The target is a DUF7673 domain-containing protein from Pseudomonadaceae, and the sequence used here may be a single domain of it.

Target sequence: MQANKCITDELNRLAVEEAERPYIRAAGVEALRRLVPVAQRDSGQSGVIARFLLSLYNGRAYPFSLTDLRGIDSALWDDCLAVLRLDRRPEQEVHQYIENGDVIWEGFKTVWRAWHTQYN

The starting design, a 79-residue minibinder with two helices: NVADLFSRAELAELIPKIEWILANSRPRLGLLKAAGKKLREKGQPRAKQEKNAAEYARVAKQFAYLEKLLRLFREKLAQ

The predicted pose of the binder on its target:
Amino acid sequence: MQANKCITDELNRLAVEEAERPYIRAAGVEALRRLVPVAQRDSGQSGVIARFLLSLYNGRAYPFSLTDLRGIDSALWDDCLAVLRLDRRPEQEVHQYIENGDVIWEGFKTVWRAWHTQYN
Amino acid sequence: NVADLFSRAELAELIPKIEWILANSRPRLGLLKAAGKKLREKGQPRAKQEKNAAEYARVAKQFAYLEKLLRLFREKLAQ
Repeated sequence: MQANKCITDELNRLAVEEAERPYIRAAGVEALRRLVPVAQRDSGQSGVIARFLLSLYNGRAYPFSLTDLRGIDSALWDDCLAVLRLDRRPEQEVHQYIENGDVIWEGFKTVWRAWHTQYN
Repeated sequence: NVADLFSRAELAELIPKIEWILANSRPRLGLLKAAGKKLREKGQPRAKQEKNAAEYARVAKQFAYLEKLLRLFREKLAQ
């Protein structure tokens, strides 16, 4: 590949990334705002979403199996993908996009501990 | 000199693109710096602080590369 083509292709890719960033941010934040109330409920899908969101905060402390997303409502699955796209190149932590996010994510840790004790 | 790889027409076209990328990238450095300060002030885990610092470094390195490229392209076009 010629060096001038490599540079031009990289610059074009960077320009596309910068142009897409506000849309990825908006879509991801909206998805996150839909997911958080679901994660705070006491339903079968609520636990999966809570553990998913917590893993983005700290995946080493709170590991999440990706196959646990199988079978959740398609709208929730799409929202999880939008959040992952947002978090690929983070400008801030996922919980910082949410009012009272620190408190809310502490609640998710309680959900994770109950789940982990029961099933592991 | 990497600018020698490009015609004058190409340089004139690429310079505004680099300028646009830099202008849109500059706020991200500020955002990442502010996020890092917040993590330190709240006593968040070292691992999270290190991840923020790594992302800042990655963006800063890309920024420095583009600034160098822009300088070289501008100098070449001025000749």

The site on the target has two parts. One is a helical face, where nonpolar I7, L11, L14, A15 and A19 lie among polar N4, T8, N12, E18 and R21. The other centres on the charged loop from R89 to E93, with L56, Y57, N58, H95, Q96 and D102 nearby.

All structures and outcomes here are computed, and none rests on a measurement. Each round makes swaps in the template, the best design so far. Residues belong to the binder unless marked as the target's.

## Round 1: W20Y/R58T/Y65H

W20Y/R58T/Y65H is predicted to be affinity-neutral, so the starting design remains the template. In helix 1, Y20 still covers target A15 and A19 but loses the tryptophan's contact with target E18. In helix 2, T58 removes a positive charge beside target R89, along with most of the packing there, and H65 replaces a tyrosine that only grazes the target. Small gains and losses may cancel.

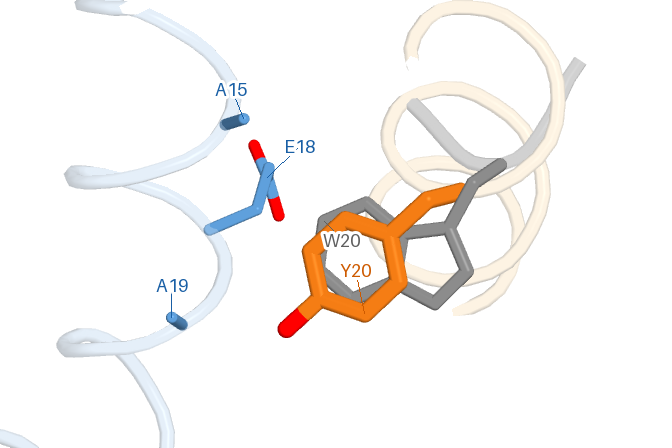
W20Y beside target A15, E18 and A19, with the old side chain gray, the new one orange and target residues blue. Here and below, any dashes link polar atoms that lie close in one sampled model; the discussion ignores those that don't recur across predictions.

## Round 2: L39M/Q44V

The modelled affinity of L39M/Q44V seems about the same as the template's, and neither swap is kept. M39 in helix 1 rests against target E93, which leucine only brushes. In the loop, V44 cannot make glutamine's hydrogen bond to target Y57.

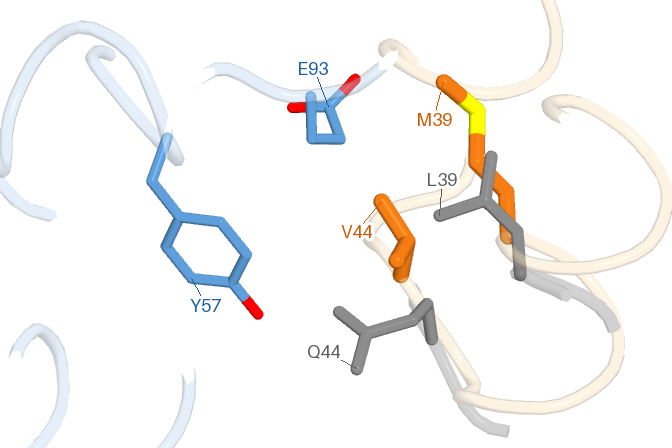
L39M and Q44V with target Y57 and E93.

## Round 3: P45R/R58A

P45R/R58A parallels the template in predicted binding and is set aside. Loop residue R45 hardly reaches target N58, while A58 gives up both the packing and the like-charge pairing with target R89. As in round 1, R28 and E55 engage that target arginine instead, which may make R58 dispensable.

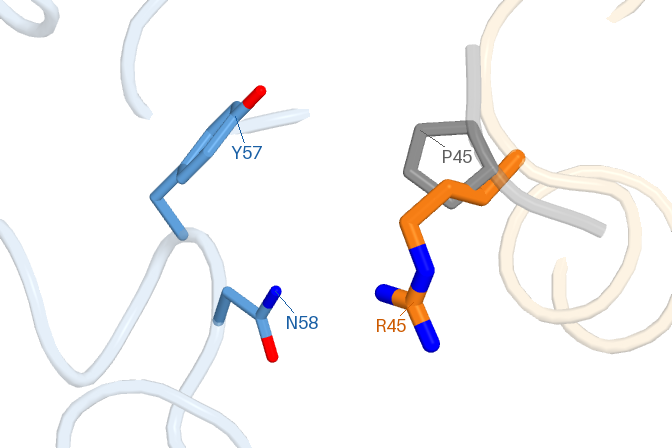
P45R with target Y57 and N58.

## Round 4: L14N/W20F

L14N/W20F is computed to be affinity-enhancing and becomes the template. In helix 1, leucine at 14 only skims target T8 and L11, whereas asparagine hydrogen-bonds to the first and packs against the second. F20 covers target A15, E18 and A19 as tryptophan does, with a smaller ring. E10 also gains a hydrogen bond to target N4, though some packing is lost elsewhere. An amide plausibly suits the threonine hydroxyl better than leucine does, but the credit belongs to the pair.

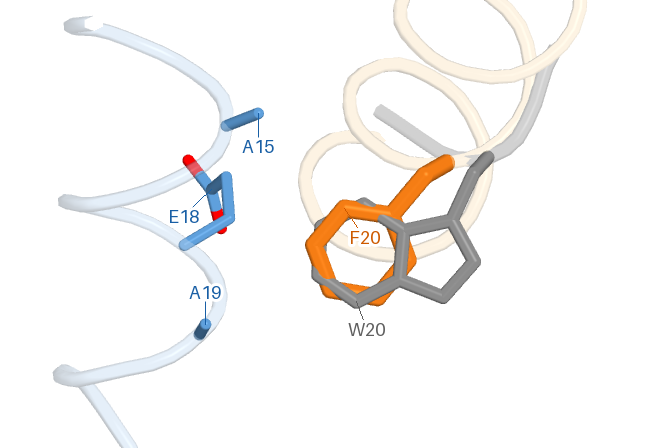
W20F with target A15, E18 and A19.

## Round 5: E10Y/R28D

The predicted affinity of E10Y/R28D appears far lower than that of the template, which stays. The variant cannot be placed reliably, so its contacts are unknown. In the template, E10 hydrogen-bonds to target N4, and R28, further along helix 1, lies against target R21 and forms a salt bridge with target E91. Aspartate could turn that bridge into repulsion, though the loss of E10 may also matter.

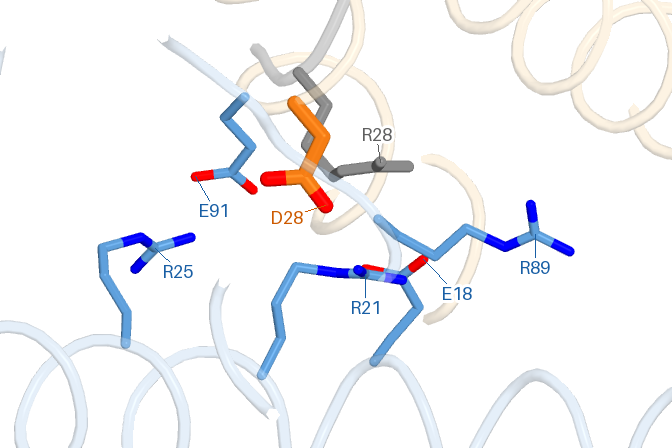
R28D laid onto the earlier design's pose, with target E18, R21, R25, R89 and E91.

## Round 6: A35E/R46E

In modelled binding, A35E/R46E is level with the template and is not adopted. E35 in helix 1 keeps alanine's contact with target Q92 and adds a hydrogen bond to target Q96, but brings its charge close to target E93. The links from K42 to target D102 and from Q44 to target Y57 disappear, perhaps offsetting the new bond. Position 46 makes no lasting contact either way.

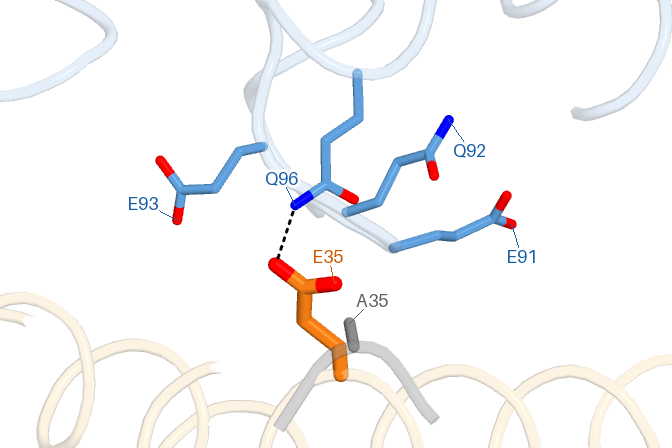
A35E with target E91, Q92, E93 and Q96.

## Round 7: L5T/L32N

The prediction for L5T/L32N is affinity-neutral, leaving the template unchanged. Loop position 5 bonds to target N4 through its backbone, which threonine does as well as leucine. In helix 1, N32 trades packing against target E91 for hydrogen bonds to the backbone of target P90 and E91, apparently an even exchange.

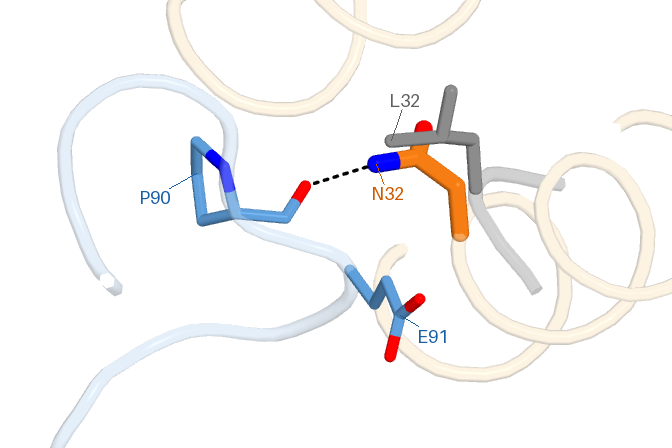
L32N with target P90 and E91.

## Round 8: L31M/A47E

L31M/A47E seemingly matches the template's computed affinity and is not carried forward. M31 in helix 1 lies against target E91 much as leucine does. E47 in helix 2 adds a salt bridge to target R60, but an ion pair at the rim may gain little over contact with water.

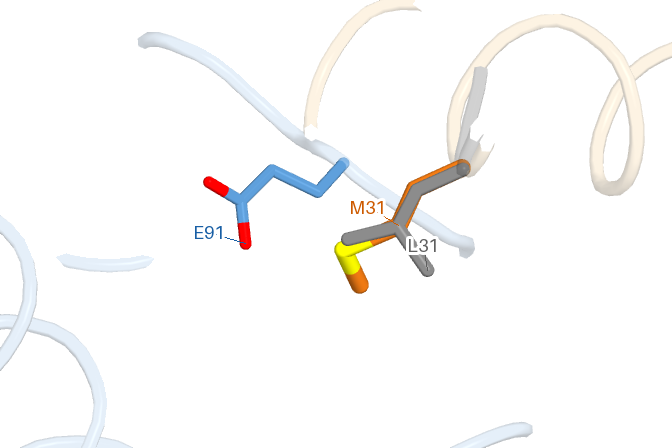
L31M with target E91.

## Round 9: F6Y/F20Y/E55P

F6Y/F20Y/E55P underperforms the template in predicted binding and is dropped. Both tyrosines retain the phenylalanines' packing and add hydrogen bonds, Y6 to the backbone of target N4 and Y20 to that of target A19. P55 exchanges a salt bridge with target R89 for contact with target P90, and L69 leaves target L11. Proline lacks the backbone hydrogen that a helix uses and may distort helix 2, although its effect is not isolated.

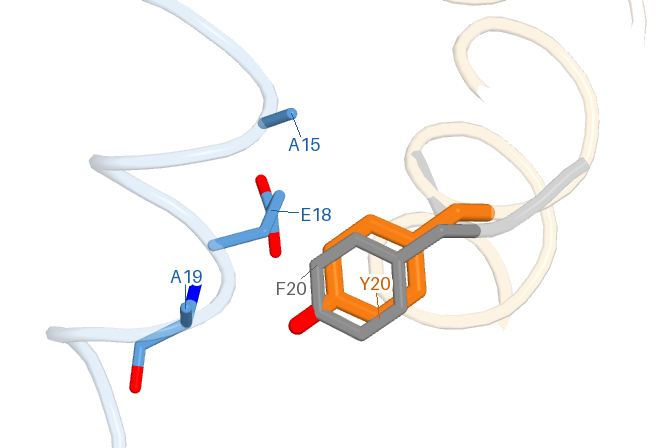
F20Y with target A15, E18 and A19.

## Round 10: A35I/L69V

A35I/L69V is modelled as affinity-reducing, so the template stands. The bulkier I35 finds no partner beyond target Q92, while R28 and L32 lose their packing against target E91. In helix 2, the shorter V69 no longer reaches target L11. Crowding at the target loop, lost nonpolar contact or the poorer helix-forming tendency of both new residues could be responsible.

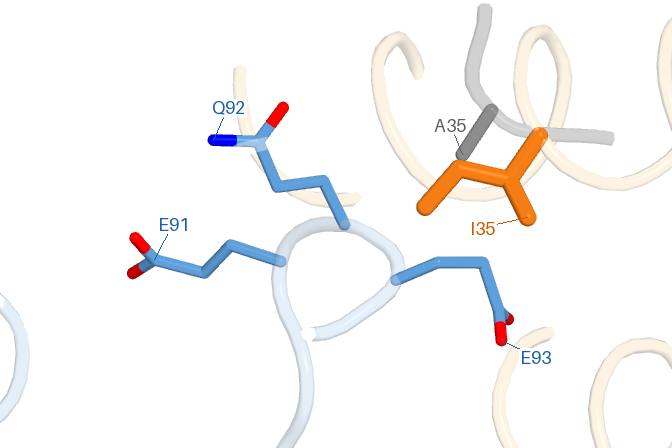
A35I with target E91, Q92 and E93.

## Round 11: E10V/R28M/L32E

For E10V/R28M/L32E, expected affinity is far below the template's, and the swaps are discarded. No dependable bound structure emerges. Valine and methionine cannot reproduce E10's hydrogen bond to target N4 or R28's salt bridge to target E91, and E32 would put an acid beside that same glutamate. Round 5 shares these features, so the possible causes remain entangled.

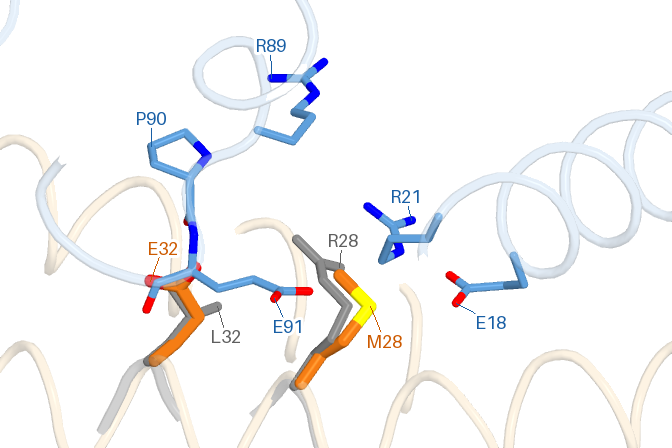
R28M and L32E laid onto the earlier design's pose, with target E18, R21, R89, P90 and E91.

## Round 12: N14K/Q62W

N14K/Q62W falls short of the template in computed binding and is not kept. K14 preserves the hydrogen bond to target T8 and the contact with target L11, while W62 in helix 2 sits against target L14 as glutamine does. These local contacts do not explain the decline. It may reflect a shift nearby, where L5 and E10 lose their hydrogen bonds to target N4.

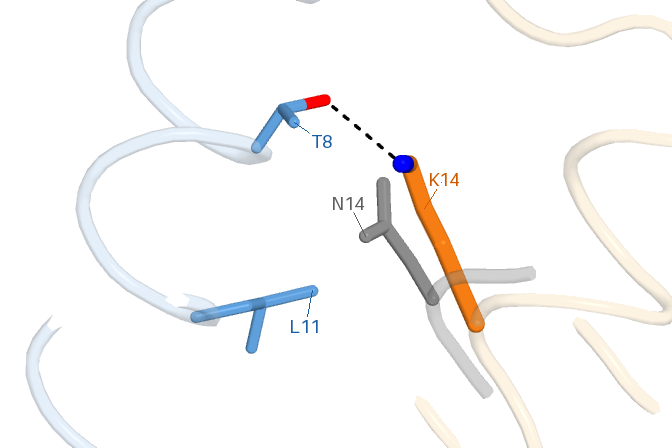
N14K with target T8 and L11.

## Round 13: F6L/N14E/L31Y

F6L/N14E/L31Y is predicted to reduce affinity, and the template is retained. Each swap gives something up: L6 loses target I7, E14 touches target T8 and L11 without the hydrogen bond, and Y31 scarcely meets target E91. I21 also slips off target L11. Thinner coverage of the target's helical face is a plausible cause, but no single swap can be blamed.

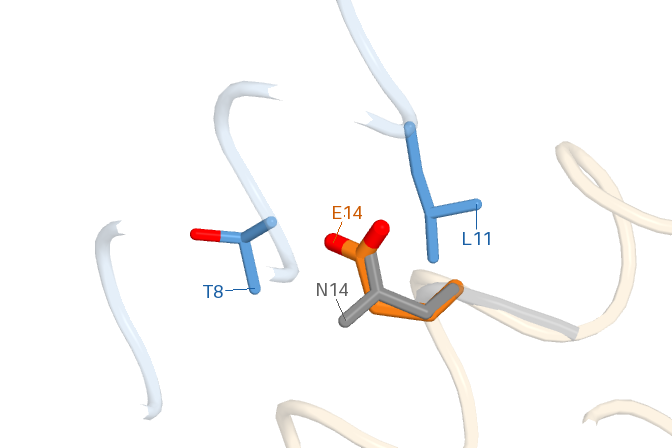
N14E with target T8 and L11.

## Round 14: K48N/E55R

K48N/E55R appears to have about the same modelled affinity as the template, which stays. In helix 2, K48 rests against target Y57 and E93, whereas N48 hydrogen-bonds to both, reaching the tyrosine at its backbone. R55 moves that position's salt bridge from target R89 to target E93, and Q44 loses its bond to target Y57. The polar network seems to rearrange without net benefit.

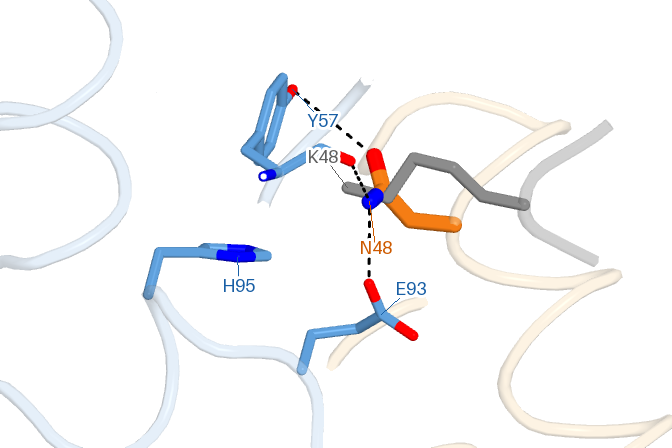
K48N with target Y57, E93 and H95.

## Round 15: R28N/L31K

The predicted binding of R28N/L31K parallels the template's, and neither swap is adopted. N28 makes only glancing contact with target R21 and E91, but K31, about a helical turn away, takes over the salt bridge to that glutamate despite lying near target R25. R28 is therefore replaceable here, possibly because a neighbour supplies the charge.

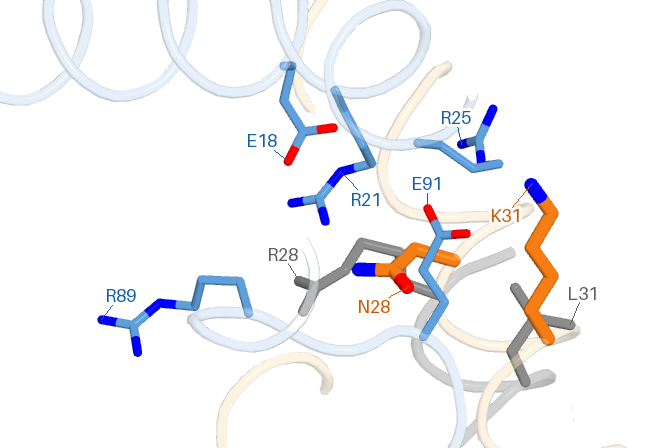
R28N and L31K with target E18, R21, R25, R89 and E91.

## Round 16: L5G/P27K/K48V

L5G/P27K/K48V is computed to be strongly affinity-enhancing and becomes the template. V48 keeps lysine's contact with target Y57 and exchanges target E93 for target N58. G5 retains the backbone bond to target N4, and position 27 has no stable target contact before or after.

Further along helix 1, R28 gains a hydrogen bond to the backbone of target P90, the backbone of A35 bonds to target Q96, and L39 meets target E93. Removing proline may let this helix settle against the target loop, and compact valine may suit the tyrosine's surroundings. Both are inferences, since the swaps arrive together.

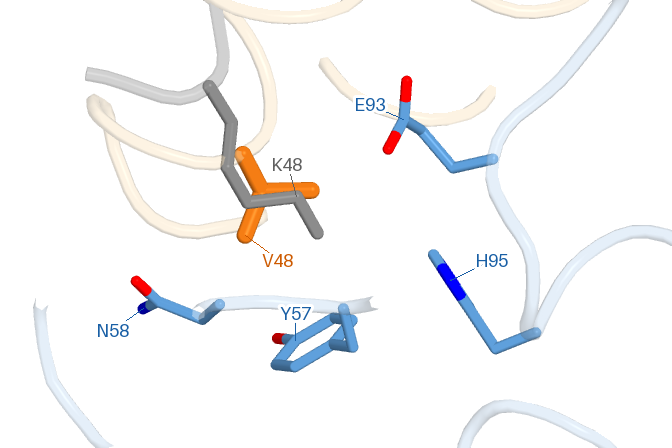
K48V with target Y57, N58, E93 and H95.

## Round 17: N14S/L31R

The expected affinity of N14S/L31R is about that of the new template, so the swaps are left out. The shorter S14 loses the hydrogen bond to target T8 and most contact with target L11. R31 adds a salt bridge to target E91 but approaches the like charge of target R25. Meanwhile, R28 trades its bonds to the backbone of target R89 and P90 for a salt bridge with target E18. These changes may balance.

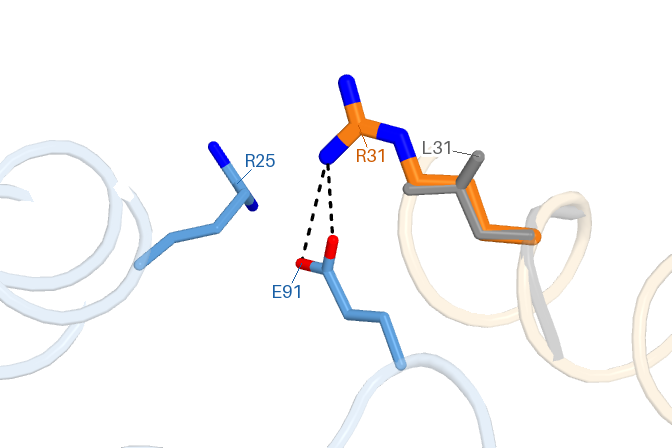
L31R with target R25 and E91.

## The overall best design

The best design comes from round 16. It carries L5G/L14N/W20F/P27K/K48V relative to the start and is predicted to bind far better, with a confidently modelled interface.

Final sequence: NVADGFSRAELAENIPKIEFILANSRKRLGLLKAAGKKLREKGQPRAVQEKNAAEYARVAKQFAYLEKLLRLFREKLAQ

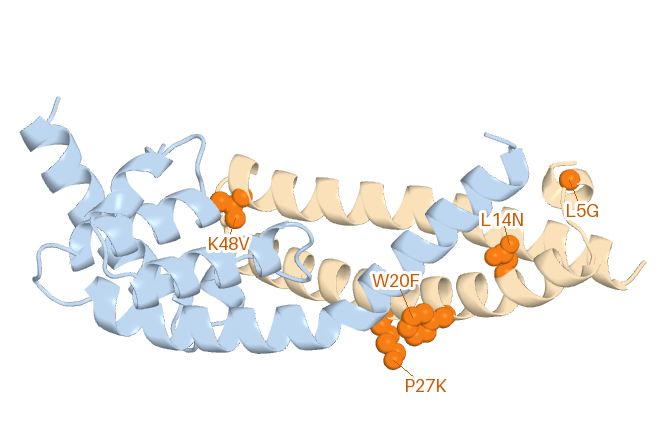
The whole final complex, with the target pale blue, the binder pale orange and side chains that differ from the start as orange spheres.

## What this target wants from a binder

Along the target's helical face, the predictions favor nonpolar cover: F6 on target I7, then I18, I21 and L69 around target L11, and F20 over target A15 and A19. Polar partners line this patch, with E10, N14 and K17 hydrogen-bonding to target N4, T8 and N12, respectively. Position 5 bonds through its backbone and appears to need no side chain.

At the target's loops, they favor a positive side chain within reach of target E91, at position 28 or alternatively 31. The best design combines R28 with leucines at 31, 32 and 39, a small alanine at 35, no proline at 27 and valine at 48 against target Y57 and N58. K42 and K51 add salt bridges to target D102 and E93.

The predictions argue against losing E10 and R28 together while placing an acid near target E91. They also suggest caution with proline at 55, smaller side chains at 6 or 69, charge at 14, isoleucine at 35 and large aromatics at 31 or 62, although each appears only alongside other swaps. Extra hydrogen bonds and salt bridges often leave predicted affinity unchanged, so they are a poor reason to disturb the nonpolar cover.